User: The target is holo-[acyl-carrier-protein] synthase from Lachnospiraceae.

Target sequence: MILGIGIDTIEIARVLRACERSSHFVERTYTPEEIAQFEGHKVRKASDFAAKEAVAKAFRTGFYQCEPREIEVLRGELEEPYVRLYGKAKKIAKRLGITQIHISITNTKDEVTAFVVATDEKEAALQPLYDE

Starting nanobody binder, numbered sequentially: QVQLVESGGGSVQAGGSLRLSCAASGSISDFITIGWYRQAPGKQRELVAAIIPFGPTEYADFVKGRFTISRDNAKNTVYLQMNSLKPEDTAVYYCKASYSFSLDSDSDYDYWGQGTQVTVSS

Predicted complex (target, then binder):
């Protein structure tokens, strides 16, 4: 069953500028593993943020009850995006019955769009949404 | 250690206006969220308005278009313009700046002013 959907479009330059202006923005937004995956992929700063916002919209909470770094956006072996949840974001997903998040990301040179579908599917996934 | 000082409170008749200011001792452009909260006697502190990253400003439902939050990064100051004031708006108003995205957390990332009294008489 689809439990939530979210979409977000954001200007790449705005996210890059925020990262340059504030080390606190970077620290509160991204995990160490996400930061490691930015090497050679500057657009990922913006695409990962758009994905985090899309997930938060699918929760219908925004970031007001969880932090963006609790919604980790990574790439698998085929460069496919996937989501892992921690802390308060994990608690929200469990409360809503969400067990899988499906995500698609696209960009132009100027903007990124992320689309998310949150489901209660229980079948095994290559990357689990959260531990336990 | 950032310090926040609110000013501009006072007494006003219903229908009147006040402009609150929150001066920061450091750069406000580094904060992730900045907002105004209020607490009436015997009530819990509640959000009034907030500036968030990359989205529209947030307003509590009771604001109904009467208040406007803004900031001036060059002056390290945040403002709350309050119009069409009602007796129900009587409260202590607090400025908060935070390195957290959450608007409802109370954590080591939150910096609060000491508050300014707003009193609206009928």
């Amino acid at each position: 069953m689809i439990l939530g959907i979210g979409i977000d479009t954001i200007e790449i330059a705005r996210v890059l500028r925020a990262c340059e202006r504030s080390s606190h923005f970077v620290e509160r937004t991204y995990t160490p593993e996400e930061i490691a995956q930015f090497e050679g992929h500057k657009v990922r700063k913006a695409s990962d943020f758009a994905a985090k916002e899309a997930v938060a919209k699918a929760f219908r909470t925004g970031f007001y009850q969880c932090e963006p770094r609790e919604i980790e956006v990574l790439r698998g072996e085929l460069e496919e995006p996937y989501v892992r949840l921690y802390g308060k974001a994990k608690k929200i997903a469990k409360r809503l019955g969400i067990t899988q998040i499906h995500i698609s990301i696209t960009n132009t040179k100027d903007e990124v769009t992320a689309f998310v579908v949150a489901t209660d599917e229980k079948e095994a996934a290559l990357q689990p949404l959260y531990d336990e | 250690q950032v310090q926040l000082v609110e000013s501009g409170g006072g007494s006003v008749q219903a229908g009147g206006s006040l402009r609150l200011s929150c001066a920061a001792s450091g750069s406000i452009s580094d904060f992730i969220t900045i907002g105004w909260y209020r607490q009436a006697p015997g009530k819990q502190r509640e959000l009034v308005a907030a500036i968030i990253p990359f989205g529209p400003t947030e307003y509590a439902d009771f604001v109904k278009g009467r208040f406007t939050i803004s900031r001036d990064n060059a002056k390290n100051t945040v403002y709350l313009q309050m119009n069409s004031l009602k007796p129900e708006d009587t409260a202590v108003y607090y400025c908060k700046a935070s390195y957290s995205f959450s608007l409802d957390s109370d954590s080591d990332y939150d910096y609060w002013g000491q508050g300014t009294q707003v009193t609206v008489s009928s």

Advisor: All structures and binding changes discussed here are computed predictions, not laboratory measurements.

User: The first candidate is G55R, at a CDR2 glycine with no stable target contact. Is it likely to harm binding?

Advisor: No, it is predicted to help, and becomes the baseline. Arg55 forms a salt bridge with target Glu53, which probably outweighs binder Phe101 losing contact with target Phe63.

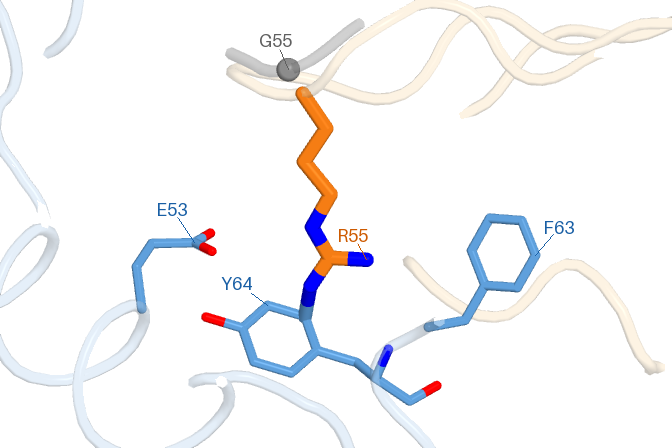
G55R, with the old residue gray, the new one orange, and target Glu53, Phe63 and Tyr64 blue. Here and below, any dashes link polar atoms that lie close in one sampled model; only those that persist from model to model count as bonds in the text.

User: Ser102 in CDR3 only grazes target Glu67. Does S102N make the binder stick better?

Advisor: No, predicted binding stays roughly level, so the baseline stands. Asn102 reaches target Tyr64 and Gln65, without evident benefit here.

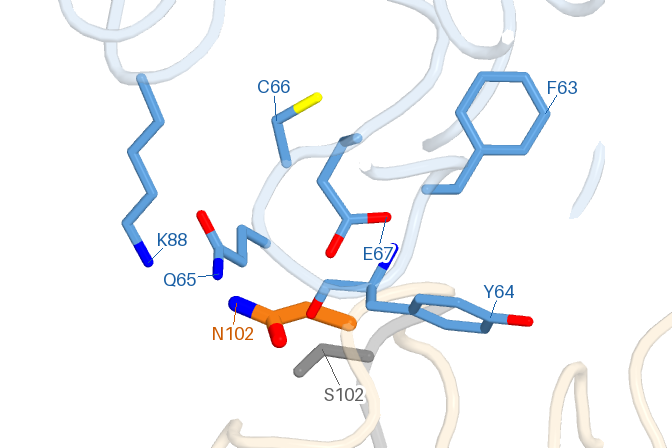
S102N beside target Tyr64, Gln65 and Glu67.

User: Pro53 in CDR2 has no lasting target contact. Verdict on P53K?

Advisor: Detrimental, by prediction. Lys53 meets target Phe25 and the pose shifts. Binder Ile32 trades target Phe25 and Arg28 for Phe49 and Pro68, while binder Ser100 loses its hydrogen bond to target Glu67. Proline's rigidity may hold the loop in shape.

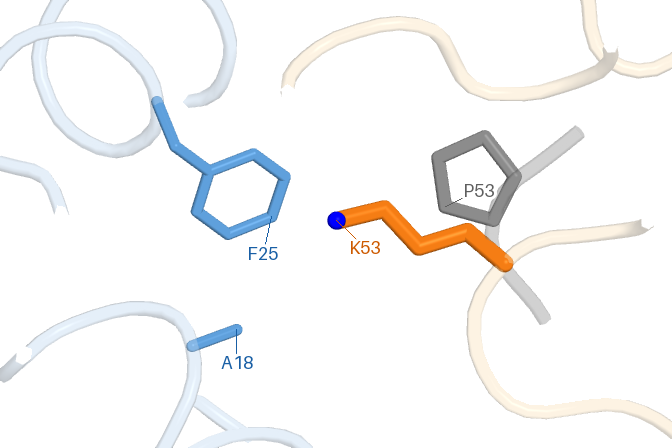
P53K with target Ala18 and Phe25.

User: Binder Glu58 rests against target Phe63, and binder Ser102 skims target Glu67. Does E58K with S102N weaken or strengthen binding?

Advisor: It strengthens modelled binding, and both mutations join the baseline. Lys58 contacts target Tyr64, and Asn102 target Gln65. New hydrogen bonds link binder Arg55 to the backbone of target Phe63, and the backbones of binder Leu103 and target Tyr64. Since S102N alone is neutral, the gain seems to need Lys58, perhaps in cooperation with Asn102.

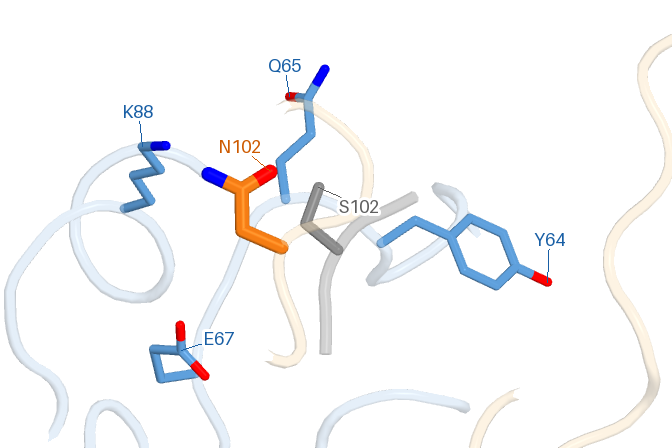
S102N near target Tyr64, Gln65 and Glu67.

User: Binder Phe54 nestles among target Ile10, Arg14, Val15, Ala18, Phe25 and Phe49. Binder Tyr99 touches target His24, and its backbone hydrogen-bonds to target Arg28. Is F54L with Y99N expected to increase affinity?

Advisor: No, a decrease is expected. Both replacements keep those partners, so the contacts do not explain it. Smaller side chains may fill the space less well, but neither mutation can be singled out.

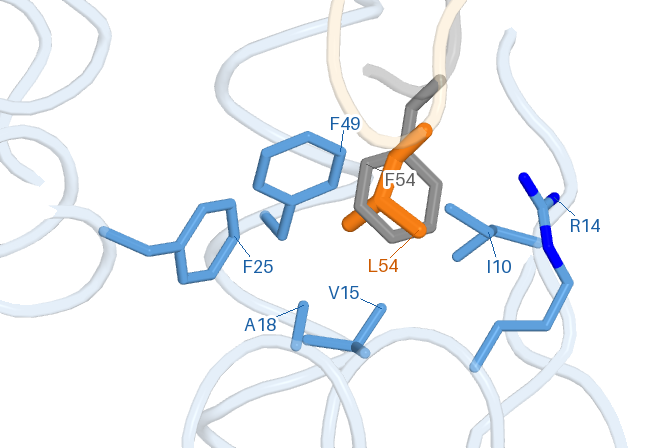
F54L among target Ile10, Arg14, Val15, Ala18, Phe25 and Phe49.

User: Binder Leu103 lies against target Tyr64, their backbones hydrogen-bonded. Could L103F, together with Y99P at the contact with target His24 and Arg28, weaken the interaction?

Advisor: Yes, a large weakening is predicted. Pro99 merely brushes target Arg28, Phe103 finds no stable partner, and binder Asp104 loses its hydrogen bond to target Gln65. Proline restricts the backbone and lacks an amide hydrogen, so it may distort CDR3, though the bulkier Phe103 could also contribute.

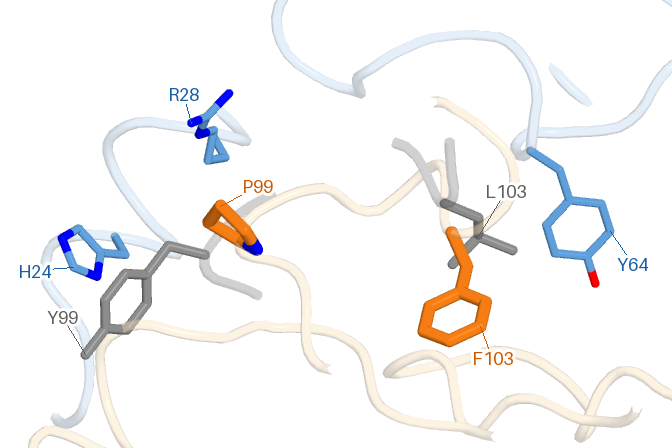
Y99P and L103F with target His24, Arg28 and Tyr64.

User: Binder Arg55 engages target Glu53 and Phe63, while binder Ser100 hydrogen-bonds to target Glu67. Is R55V with S100D likely to be harmful?

Advisor: Yes, predicted binding is far worse. Val55 cannot keep the salt bridge. Asp100 gains one with target Arg28 but sits near the negative target Glu67, and binder Phe101 and Leu103 lose their backbone hydrogen bonds. Lost attraction and new repulsion may both matter.

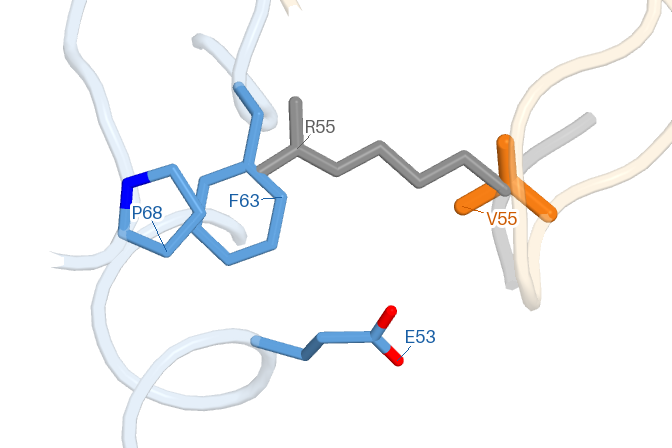
R55V with target Glu53, Phe63 and Pro68.

User: Verdict on S100H alone, replacing the serine bonded to target Glu67?

Advisor: Detrimental in the prediction. His100 hydrogen-bonds to target Arg28 instead, and binder Asp104 lets go of target Gln65. A small, neutral hydroxyl probably fits best between the target's oppositely charged Arg28 and Glu67.

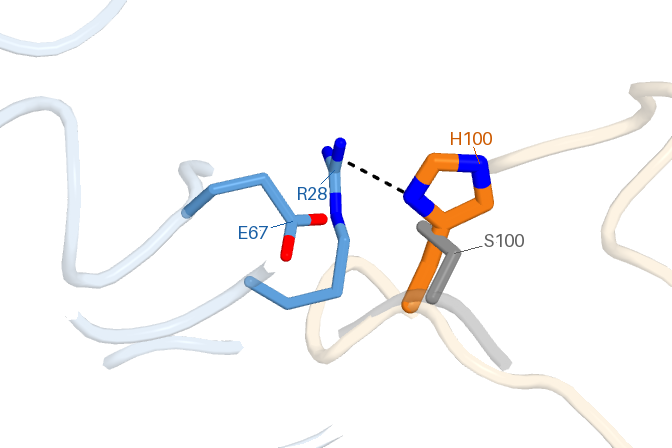
S100H with target Arg28 and Glu67.

User: Does L103Y, changing the leucine that touches and hydrogen-bonds to target Tyr64, weaken or strengthen binding?

Advisor: It weakens computed binding. Tyr103 still touches Tyr64, but the backbone bond disappears, as do binder Arg55's bond to target Phe63 and binder Lys58's contact with Tyr64. As with phenylalanine, a ring here may hinder the two backbones from pairing.

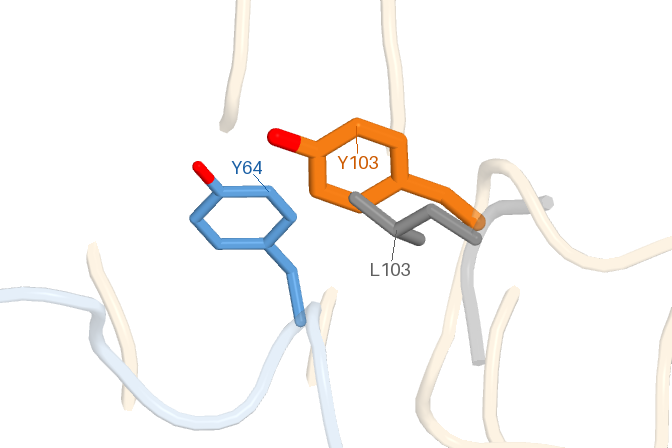
L103Y beside target Tyr64.

User: Y99G removes the ring lying on target His24. Is it expected to increase affinity?

Advisor: No, a decrease is expected. Gly99 retains the backbone bond to target Arg28 but not the His24 contact, and binder Leu103 parts from target Tyr64. Glycine's flexibility may loosen CDR3.

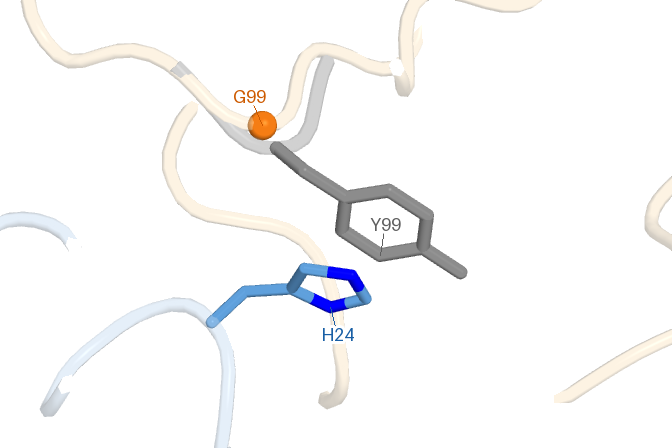
Y99G beside target His24.

User: Asp104 in CDR3 hydrogen-bonds to target Gln65. Could D104F weaken the interaction?

Advisor: Unlikely; it is predicted to strengthen it, and this candidate becomes the baseline. Phe104 settles against target Tyr64 and Gln65, where a broad ring apparently offers more than the hydrogen bond it replaces.

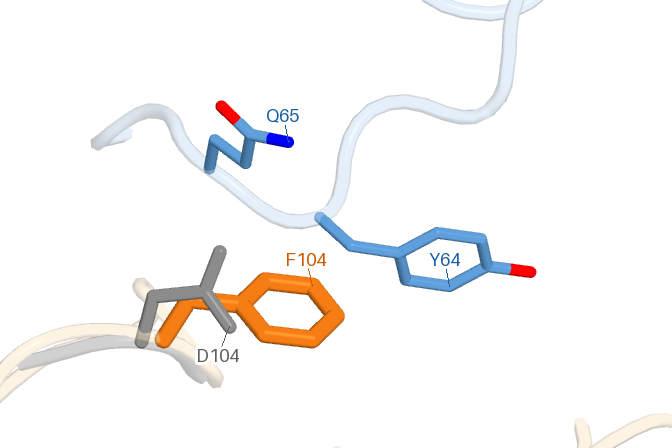
D104F with target Tyr64 and Gln65.

User: Binder Phe101 contacts target Phe25, Arg28, Glu67 and Pro68, its backbone bonding to Glu67. Binder Phe104 covers target Tyr64 and Gln65. Is F101W with F104L likely to be harmful?

Advisor: Yes, harm is predicted. Trp101 reaches target Phe49 and hydrogen-bonds to target Thr29, but both it and binder Ser100 lose target Glu67. Leu104 makes no consistent contact. Either the larger ring at 101 or the missing ring at 104 could be responsible.

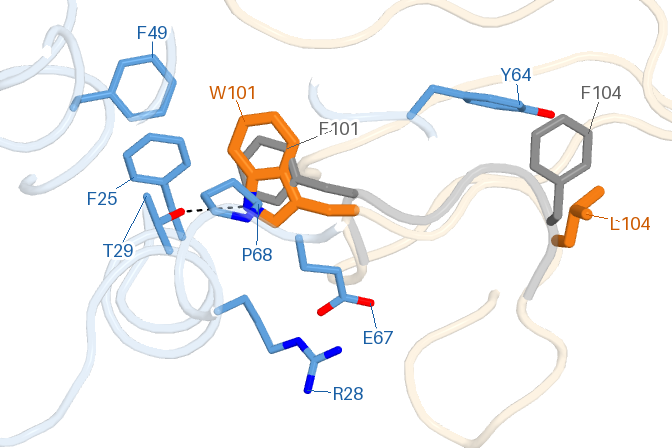
F101W and F104L with target Phe25, Arg28, Thr29, Tyr64 and Glu67.

User: Binder Phe54 fills the pocket around target Val15 and Phe25, and binder Ser100 bonds to target Glu67. Does F54G with S100D make the binder stick better?

Advisor: No, predicted binding is much worse. The binder cannot be placed reliably, so its new contacts are unknown. Emptying a hydrophobic pocket and putting an acid near target Glu67 are both plausible causes.

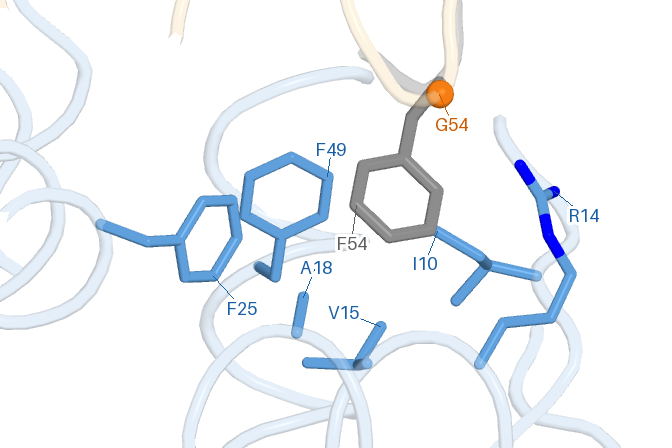
F54G laid onto the earlier design's pose, with target Ile10, Val15, Phe25 and Phe49.

User: Binder Asn102 now touches target Gln65 and hydrogen-bonds to its backbone. Verdict on N102S?

Advisor: Strongly detrimental, by prediction. Ser102 only skims target Tyr64 and Glu67. Binder Leu103 loses its backbone bond to Tyr64, and binder Phe104 its contact with target Gln65. Serine and asparagine fare alike before Lys58 and Phe104 arrive, so asparagine's value seems to depend on its surroundings.

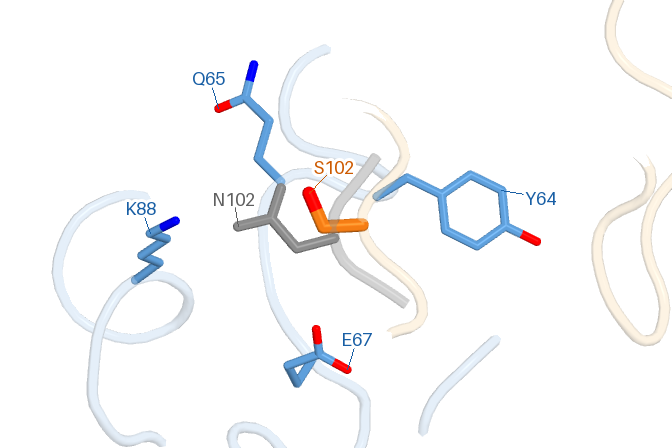
N102S near target Tyr64, Gln65 and Glu67.

User: Asp30 in CDR1 makes a backbone hydrogen bond to target Ser22. Does D30S weaken or strengthen binding?

Advisor: It weakens modelled binding. Ser30 keeps that bond, but binder Ile32 loses target His24 and binder Phe104 loses target Gln65. The local contacts do not explain why.

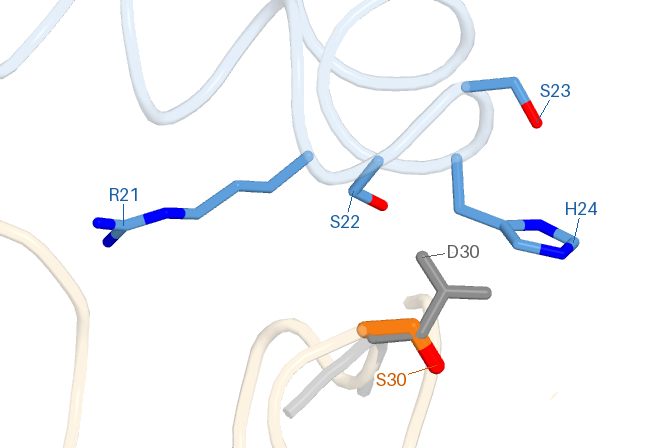
D30S with target Arg21, Ser22, Ser23 and His24.

User: Which design is best overall, and what does this target want?

Advisor: The best carries G55R, E58K, S102N and D104F. Its predicted binding is far better than the starting design's, and its interface is modelled with confidence.

Final sequence: QVQLVESGGGSVQAGGSLRLSCAASGSISDFITIGWYRQAPGKQRELVAAIIPFRPTKYADFVKGRFTISRDNAKNTVYLQMNSLKPEDTAVYYCKASYSFNLFSDSDYDYWGQGTQVTVSS

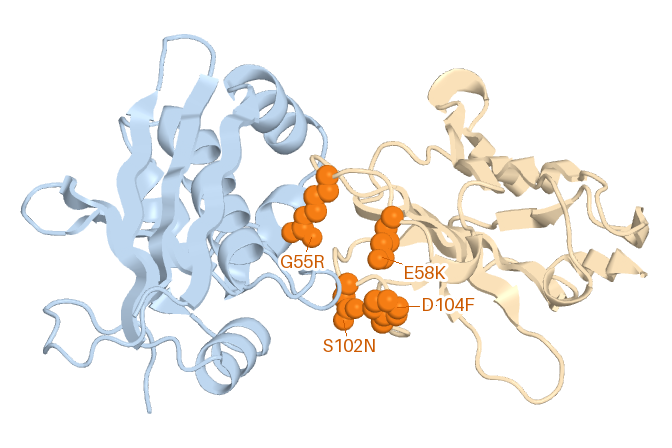
The final complex, with the target pale blue, the binder pale orange and the mutated side chains as orange spheres.

The predictions favor phenylalanine at binder positions 54 and 101, both against target Phe25, although each is changed only alongside another mutation. They also favor binder Arg55 opposite target Glu53, the small hydroxyl of binder Ser100 at target Glu67, and binder Tyr99 on target His24. The target loop at Tyr64 and Gln65 is best met by binder Lys58, Asn102, Leu103 and Phe104, which combine side-chain contact with hydrogen bonds to its backbone.

They argue for keeping binder Pro53 and Asp30, and for avoiding an acid or histidine at 100, glycine or proline at 99, and aromatic rings at 103.